# Notebook: redesigning a minibinder against a winged helix-turn-helix protein

The target is a winged helix-turn-helix domain-containing protein from unclassified Streptomyces.

Target sequence: MPRSLETLLGRPRAQILALLSEPASTTELAHRLNVSPPAVSQHLSVLAAAHLVDRTRHGRHVHYRQSPLGAALHTAQNDPPPHP

Starting binder, a 94-residue minibinder: MTEAERESIKRDIAYLEVQLGITGIAIEILKKLLKGFQAKLKVVKANYNPGSKASRKALADTKENIAVSKRFLAENKERYPAIQKDIAELKAML

This is the structural model for those sequences.
């Protein structure tokens, strides 16, 4: 079976969503994935438009994390396969 | 209109073109997400045990995820042509 999350989102956005089980900034994500901050920001904009991540502001700092729907999607992809 | 005003309109169009692309990709993601939860609903129903708290929660959660996915899809499907209209209006000013 192809990986459902990567098939749904593409690999970069699937990796970002998985990392956002814990809050992270754009800079932290860029570093961990070894990609440019603008590329991460673009992926985050798509995930936010799809309501898969939430953006929170704490003073001058912005963090992202999985939304409830994003967390449910991650859990749904890890469910056991259906019975034959 | 001034050159500064013309350049400001061009920047607004460029920004909206980016937002249109993002919205389009979000629509495709949400369509696939909805199909995935609908498939999961069939499995959850086939394995349903009303005496199990886990089974009842899985059913309720899957139904909720379908409902919110449909709402978010509809929101993006409304947004897409609204952005197209805004772009067309700005282009007409040039």
């Amino acid at each position: 079976m192809p990986r459902s999350l990567e098939t749904l989102l593409g690999r970069p956005r699937a990796q970002i969503l998985a990392l956002l089980s814990e809050p992270a900034s754009t800079t932290e994500l860029a570093h961990r994935l070894n990609v440019s901050p603008p590329a991460v920001s673009q992926h985050l904009s798509v995930l936010a438009a799809a309501h898969l991540v939430d953006r929170t502001r704490h003073g001058r700092h912005v963090h992202y994390r999985q939304s409830p729907l994003g967390a449910a999607l991650h859990t749904a992809q890890n469910d056991p396969p259906p019975h034959p | 209109m001034t050159e500064a005003e013309r350049e400001s309109i061009k920047r607004d169009i460029a920004y909206l073109e980016v937002q249109l692309g993002i919205t389009g990709i979000a629509i495709e993601i949400l369509k696939k997400l909805l199909k995935g939860f609908q498939a999961k609903l069939k499995v959850v129903k086939a394995n349903y045990n009303p005496g199990s708290k886990a089974s009842r929660k899985a059913l309720a959660d899957t139904k909720e995820n379908i409902a919110v996915s449909k709402r978010f899809l509809a929101e993006n499907k409304e947004r897409y042509p609204a952005i197209q209209k805004d772009i067309a209006e700005l282009k007409a000013m040039l």

Every structure and every binding effect described here is computed, not measured.

Round 1. Four mutations go into the starting design together: I to K at position 29, K to D at 40, S to I at 69 and N to L at 76. On the binder's helix 1, I29 packs against target L8, L9 and A50, and K40 forms a salt bridge with target D79. On helix 2, S69 only grazes target L69, while the N76 side chain hydrogen-bonds to the backbone of target A49. For this set, predicted binding to the target is far lower. The model finds no pose it trusts, so there are no new contacts to read. A likely contributor is charge: K29 would put a cation among greasy residues, and D40 would face the acidic D79. The starting design remains the best so far.

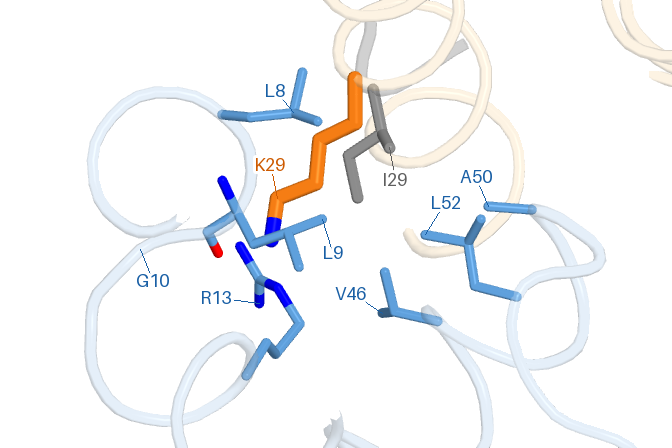
Close-up of I to K at position 29, laid onto the earlier design's pose, with the old side chain gray, the new one orange and target residues L8, L9, G10, R13, V46, A50 and L52 blue. These views use one predicted model apiece and draw its polar contacts as dashes; some don't hold up in repeat predictions, and the text doesn't count them.

Round 2. The mutations are I to S at position 29 and E to V at position 75. I29 is the helix 1 residue packed on target L8, L9 and A50; E75, on helix 2, hydrogen-bonds to target H51. By the model's reckoning, the double variant is a far weaker binder than the running best. Again the pose cannot be relied on. The pair probably suffers from mismatched polarity, with a small polar S29 facing a greasy patch and a greasy V75 unable to hydrogen-bond to H51. Neither mutation is carried forward.

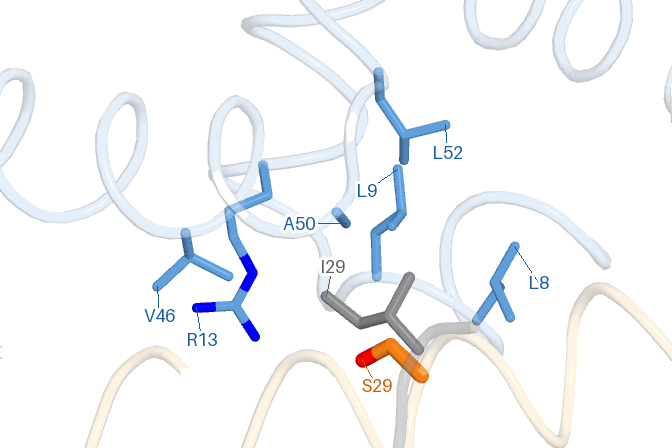
Close-up of I to S at position 29, laid onto the earlier design's pose, with target residues L8, L9, R13, V46, A50 and L52.

Round 3. Four mutations are made: L to F at position 33, F to Y at 72, E to D at 75 and N to L at 76. L33, on helix 1, packs on target L69 and L73. On helix 2, F72 packs on target H51 and L69, E75 hydrogen-bonds to H51, and N76 bonds to the A49 backbone. The thing to know about this set is that it is predicted to weaken the interaction with the target greatly. The whole pose shifts. F33 now touches L69 and A72, Y72 keeps only H51, D75 keeps its hydrogen bond, and L76 packs on A50 and H51. Binder L30 loses target A50. The lost polar bond at 76 may matter, but the shares cannot be separated. The best design so far is unchanged.

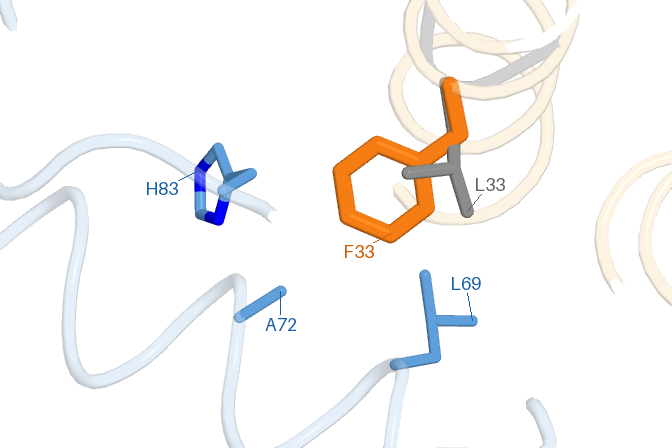
Close-up of L to F at position 33, with the old binder laid onto the new pose, and target residues L69, A72 and H83.

Round 4. The mutations are L to F at position 33, V to I at 43, F to Q at 72 and E to A at 75. L33 packs on target L69 and L73, F72 on target H51 and L69, and E75 hydrogen-bonds to H51. V43, on helix 1, has no steady target contact. Binding verdict, these four in the binder: much worse, as predicted. No dependable pose emerges. Q72 gives up an aromatic ring and A75 gives up a hydrogen-bonding group, which plausibly costs the helix 2 side of the interface. All four are dropped.

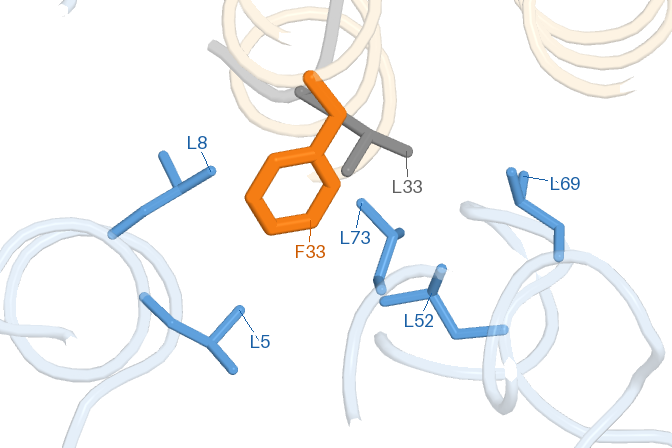
Close-up of L to F at position 33, with target residues L5, L8, L52, L69 and L73.

Round 5. This round combines L to K at position 30, L to I at 33, N to F at 47 and E to L at 75. L30, on helix 1, packs on target A50; L33 packs on L69 and L73; E75 hydrogen-bonds to H51. N47, near the end of helix 1, has no steady target contact. For the combination, predicted binding to the target is far lower. The model cannot place the variant with confidence. One probable problem is K30, whose charge would replace a greasy contact with A50. The result does not judge I33 by itself, and the running best stands.

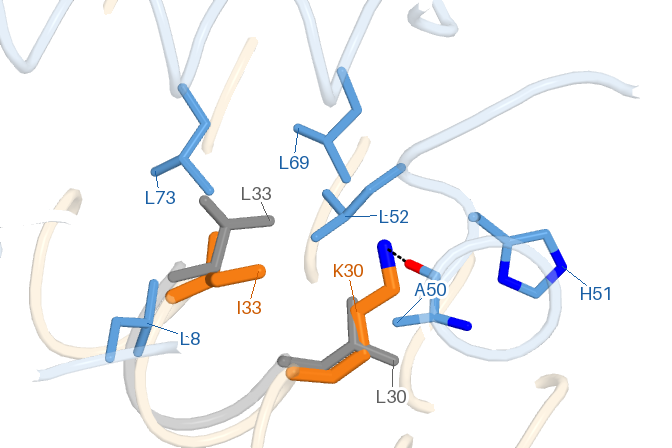
Close-up of L to I at position 33 and L to K at position 30, with target residues L8, A50, H51, L52, L69 and L73.

Round 6. A single mutation, N to Y at position 76, tests the helix 2 residue whose side chain hydrogen-bonds to the backbone of target A49. By the model's reckoning, the Y76 variant is a far weaker binder than the running best. Its pose is too uncertain to list contacts. Tyrosine is polar at its tip but much larger than asparagine, so size is the likely trouble here. N76 is kept.

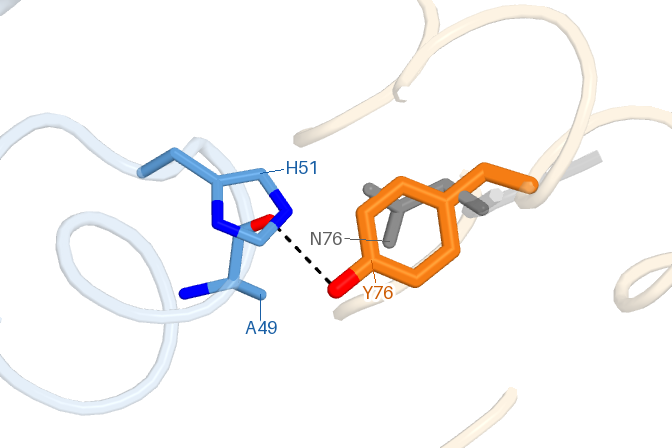
Close-up of N to Y at position 76, with target residues A49 and H51.

Round 7. The mutations are I to F at position 22, F to Y at 37, K to P at 40 and F to M at 72. On helix 1, I22 packs on target S45 and V46, F37 packs on L69, and K40 pairs with D79. On helix 2, F72 packs on H51 and L69. The thing to know about this quartet is that it is predicted to weaken the interaction with the target greatly. The modelled placement is not trustworthy. P40 cannot supply the positive charge that pairs with D79, which may be part of the loss. The best design so far carries none of these changes.

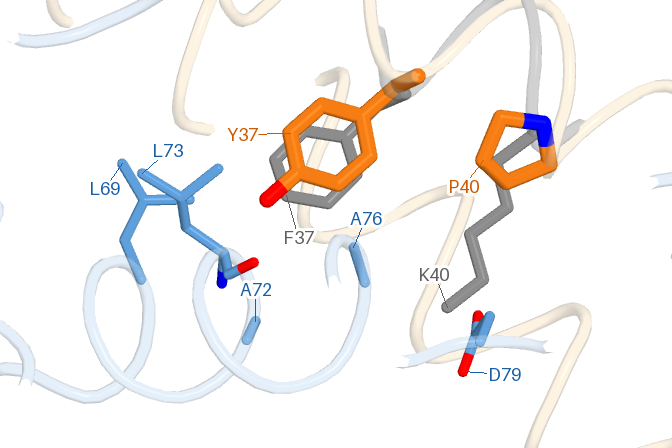
Close-up of F to Y at position 37 and K to P at position 40, laid onto the earlier design's pose, with target residues L69, A72, L73, A76 and D79.

Round 8. K to L at position 40 is tried alone. K40 is the helix 1 residue in a salt bridge with target D79. Binding verdict, L40 in the binder: probably worse, by prediction. The new side chain makes only slight contact with target M1. Leucine has no charge to offer D79, so the missing salt bridge is the natural suspect. K40 stays.

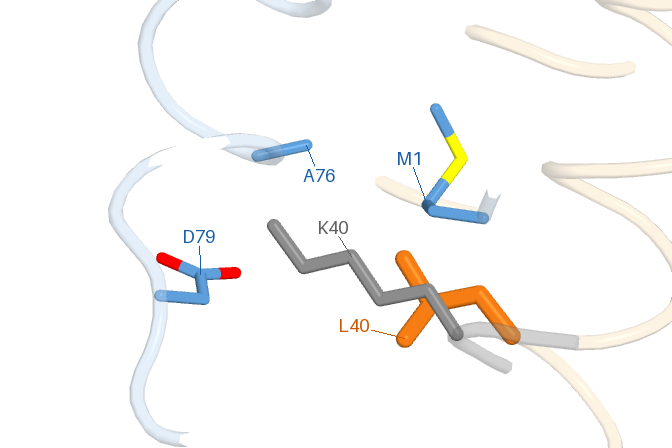
Close-up of K to L at position 40, with target residues M1, A76 and D79.

Round 9. Four mutations come together: I to V at position 25, I to F at 29, N to L at 65 and F to L at 72. I25, on helix 1, packs on target V46, and I29 packs on L8, L9 and A50. On helix 2, N65 packs on L69, and F72 packs on H51 and L69. For this group, predicted binding to the target is far lower. No firm pose is available. All four new residues are greasy, so lost greasiness is not the explanation; F29 may simply be too large for its site. The best design so far does not change.

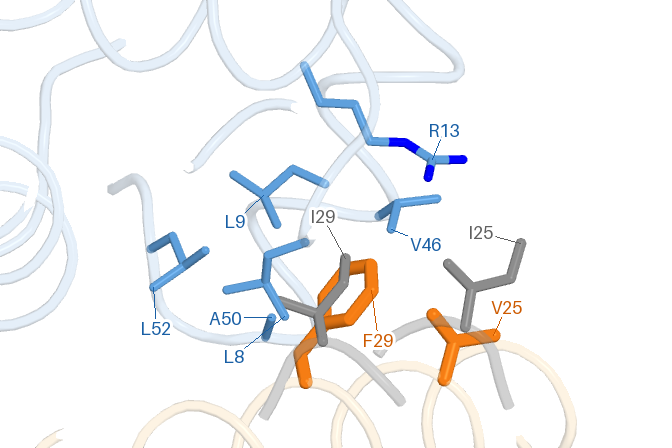
Close-up of I to F at position 29 and I to V at position 25, with target residues L8, L9, R13, V46, A50 and L52.

Round 10. The mutation is S to Y at position 69, where the helix 2 serine just grazes target L69. By the model's reckoning, the Y69 variant is a weaker binder than the running best. Y69 does pack on target L69, but binder L33 and F37 both lose their contact with that same residue. The bulky ring probably takes space the two were using. S69 is retained.

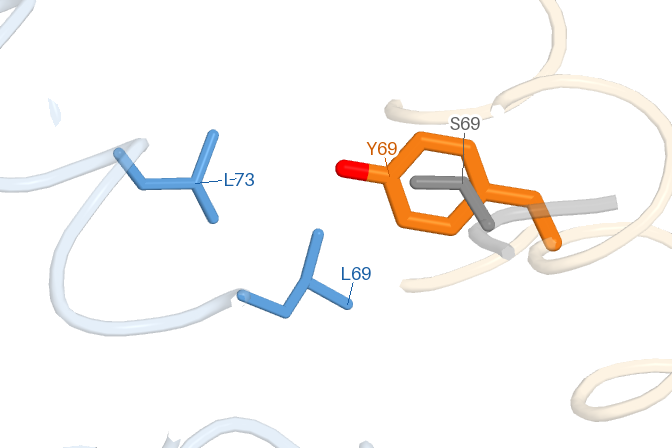
Close-up of S to Y at position 69, with target residues L69 and L73.

Round 11. L to I at position 30 is made alone, on the helix 1 residue that packs on target A50. The thing to know about this mutation is that it is predicted to weaken the interaction with the target. I30 still packs on A50, so the listed contacts do not explain the loss. L30 stays in the best design so far.

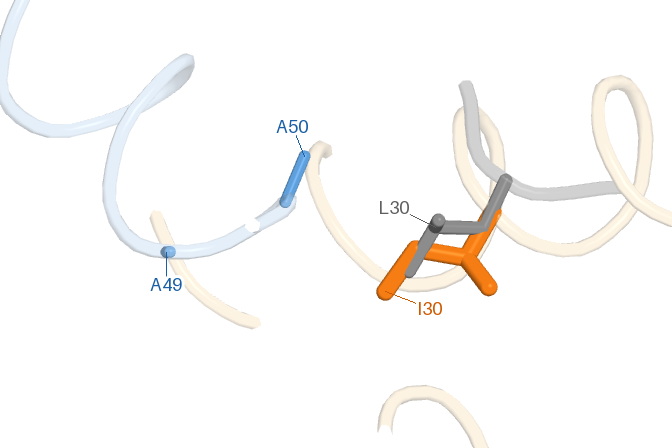
Close-up of L to I at position 30, with target residues A49 and A50.

Round 12. L to I at position 30 returns, now with N to Q at position 76. L30 packs on target A50, and the N76 side chain hydrogen-bonds to the A49 backbone. Binding verdict, I30 and Q76 in the binder: worse, as predicted. I30 keeps A50, while Q76 only brushes A49 and H51. Glutamine has the same amide group on a longer chain, which perhaps fits less well. Since I30 is predicted to hurt alone, the share due to Q76 is unclear. Neither is kept.

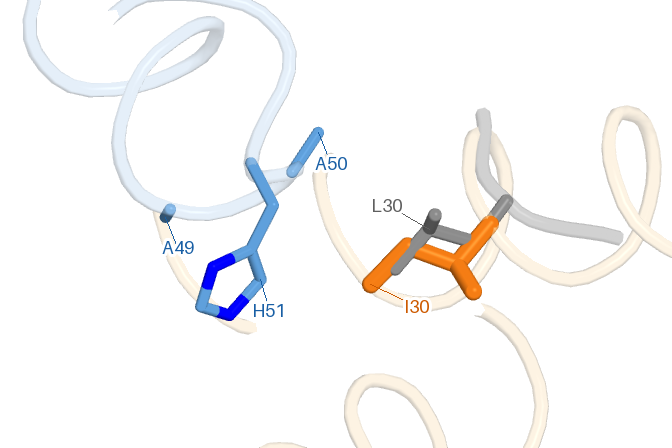
Close-up of L to I at position 30, with target residues A49, A50 and H51.

Round 13. The mutations are F to P at position 37, N to Y at 47, F to I at 72 and E to K at 75. F37 packs on target L69, F72 packs on H51 and L69, and E75 hydrogen-bonds to H51; N47 has no steady target contact. For these four, predicted binding to the target is far lower. The model offers no reliable pose. Two aromatic rings disappear from around L69, a likely part of the cost. The running best is untouched.

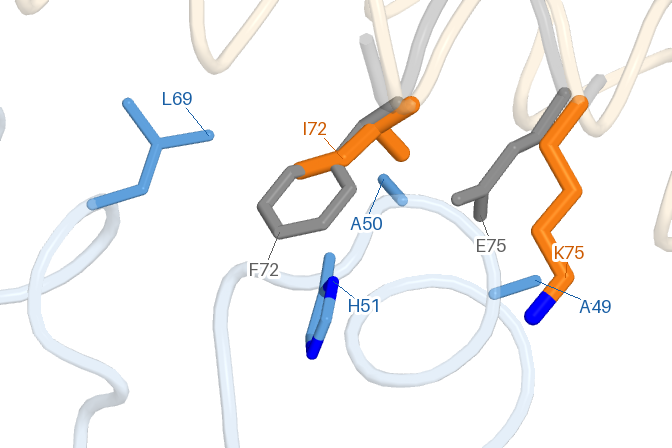
Close-up of F to I at position 72 and E to K at position 75, with target residues A49, A50, H51 and L69.

Round 14. I to L at position 29 is a lone mutation at the helix 1 site facing target L8, L9 and A50. By the model's reckoning, the L29 variant is a weaker binder than the running best. L29 packs on L9 only. The two side chains are equally greasy and similar in size, so the difference probably lies in shape. I29 remains.

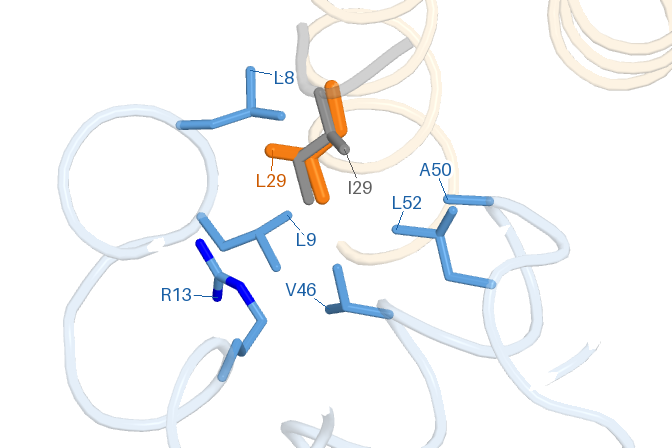
Close-up of I to L at position 29, with target residues L8, L9, R13, V46, A50 and L52.

Round 15. Two mutations are paired: I to T at position 25 and S to T at position 69. I25 packs on target V46 from helix 1; S69 grazes L69 from helix 2. The thing to know about this pair is that it is predicted to strengthen the interaction with the target. T25 still packs on V46 and T69 still just grazes L69, while binder I29 loses A50. The contacts do not account for the gain, nor say which mutation brings it. Both are carried forward in the new best design.

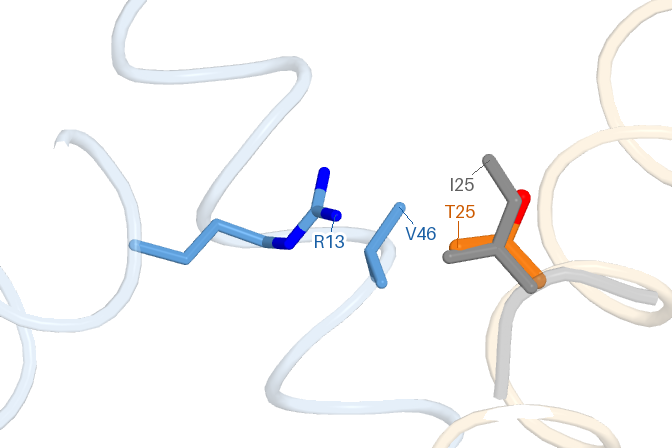
Close-up of I to T at position 25, with target residues R13 and V46.

Round 16. A to I at position 26 is made on that design. A26, on helix 1, packs on target A49 and A50. Binding verdict, I26 in the binder: much worse, by prediction. The model cannot settle the complex. Isoleucine is much bulkier than alanine, so crowding against the two target alanines is likely. A26 stays.

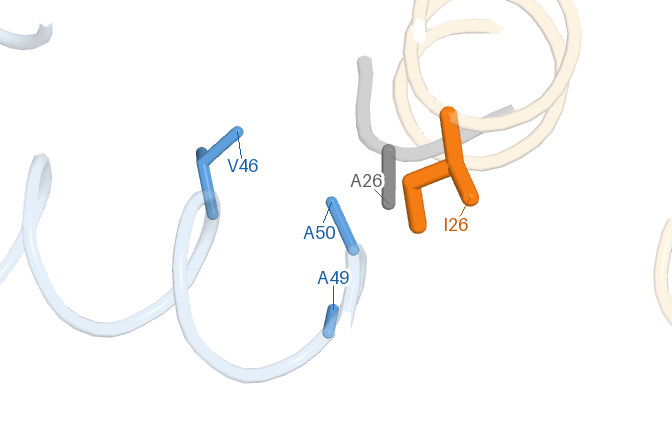
Close-up of A to I at position 26, with target residues V46, A49 and A50.

Round 17. F to Y at position 72 is now tried alone, on the helix 2 residue packed against target H51 and L69. For this mutation, predicted binding to the target is higher. Y72 keeps both contacts. It probably helps that tyrosine preserves the aromatic ring while adding a polar group. Y72 joins T25 and T69 in the best design so far.

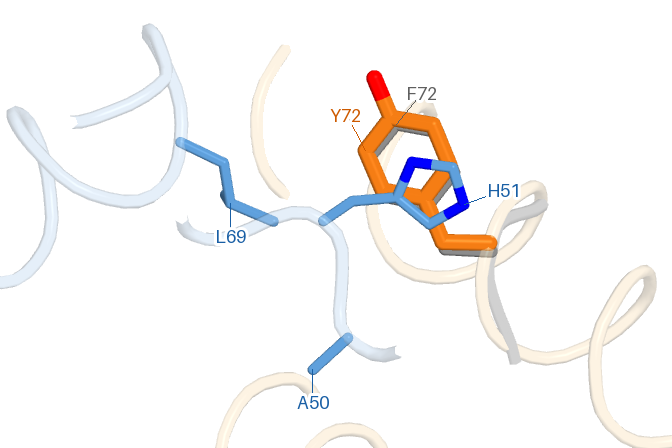
Close-up of F to Y at position 72, with target residues A50, H51 and L69.

Round 18. Four mutations are combined: V to N at position 18, K to R at 32, L to I at 33 and N to F at 65. On helix 1, V18 has no steady target contact, K32 packs on target L8, and L33 packs on L69 and L73. On helix 2, N65 packs on L69. By the model's reckoning, the quadruple variant is a stronger binder than the running best. N18 hydrogen-bonds to Q42; R32 still packs on L8 and its side chain also bonds to the L8 backbone; I33 packs on L8, L52 and L73; F65 packs on L69 and A72. Binder I22 gains Q42, and F37 gains L73. The wider mix of polar and greasy contacts is a plausible cause, but no single mutation can claim the gain. All four are kept.

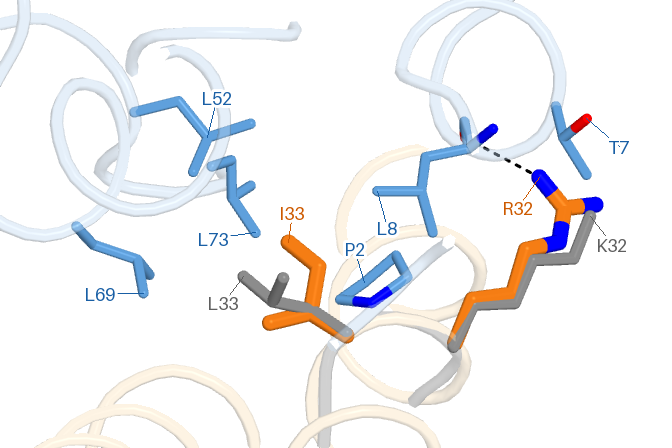
Close-up of L to I at position 33 and K to R at position 32, with target residues P2, T7, L8, L52, L69 and L73.

Round 19. N to H at position 18 revisits the helix 1 residue that hydrogen-bonds to target Q42. The thing to know about this mutation is that it is predicted to leave the interaction with the target about as it was. H18 makes no steady target contact, and binder I22 loses Q42. The contacts at Q42 therefore seem to contribute little. N18 stays in the best design.

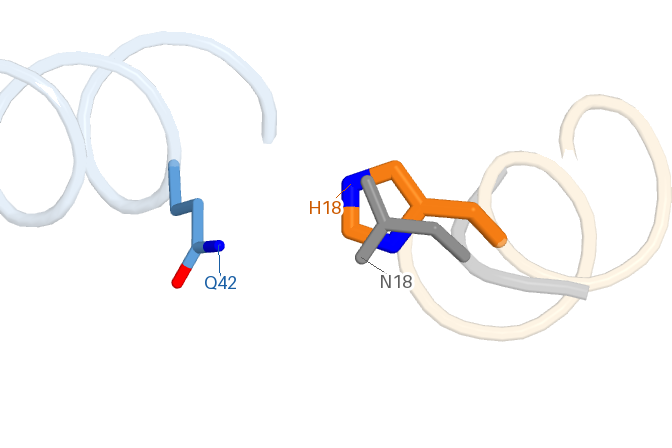
Close-up of N to H at position 18, with target residue Q42.

The overall best is the round 18 design, predicted to bind far more strongly than the start. It carries N18, T25, R32, I33, F65, T69 and Y72.

Final binder sequence: MTEAERESIKRDIAYLENQLGITGTAIEILKRILKGFQAKLKVVKANYNPGSKASRKALADTKEFIAVTKRYLAENKERYPAIQKDIAELKAML

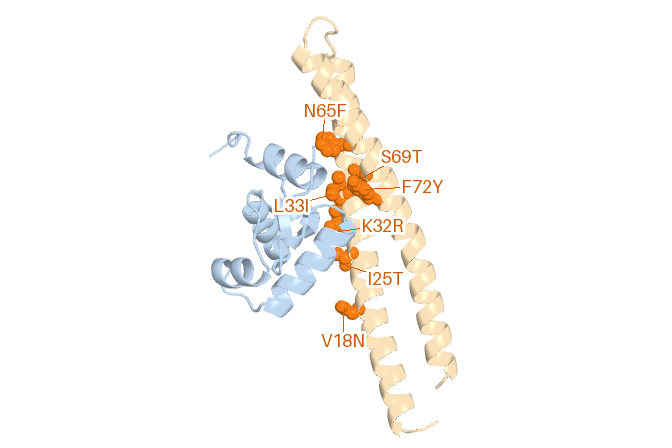
The whole final complex, with the target pale blue, the binder pale orange and the side chains that differ from the start shown as orange spheres.

What this target wants, as far as the predictions go, is a mostly greasy helix 1 with a few well-placed polar groups, braced by aromatic residues on helix 2. Along helix 1, position 29 favors isoleucine: leucine alone is predicted to weaken binding, and lysine, serine and phenylalanine all fail in company. Position 30 favors leucine over isoleucine, for reasons the contacts do not show. Position 26 needs something small, since alanine sits against target A49 and A50 and isoleucine is predicted to be very costly. Threonine is acceptable at 25, isoleucine at 33 and arginine at 32, though each was favored only alongside other mutations, and I33 also appears in a failed set. At position 40, a positive charge near target D79 is probably worth keeping.

On helix 2, position 72 favors an aromatic side chain against target H51 and L69, with tyrosine ahead of phenylalanine. F65 adds contact with L69 and A72, but its own share of the gain is unknown. N76 is best left alone: its side chain reaches the A49 backbone, and tyrosine there is predicted to be very harmful. E75 hydrogen-bonds to H51, and every set that replaced it did badly, though never by its change alone. The predictions advise against bulk at positions 26, 69 and 76, and give reason for caution about placing charge at 29 or 30.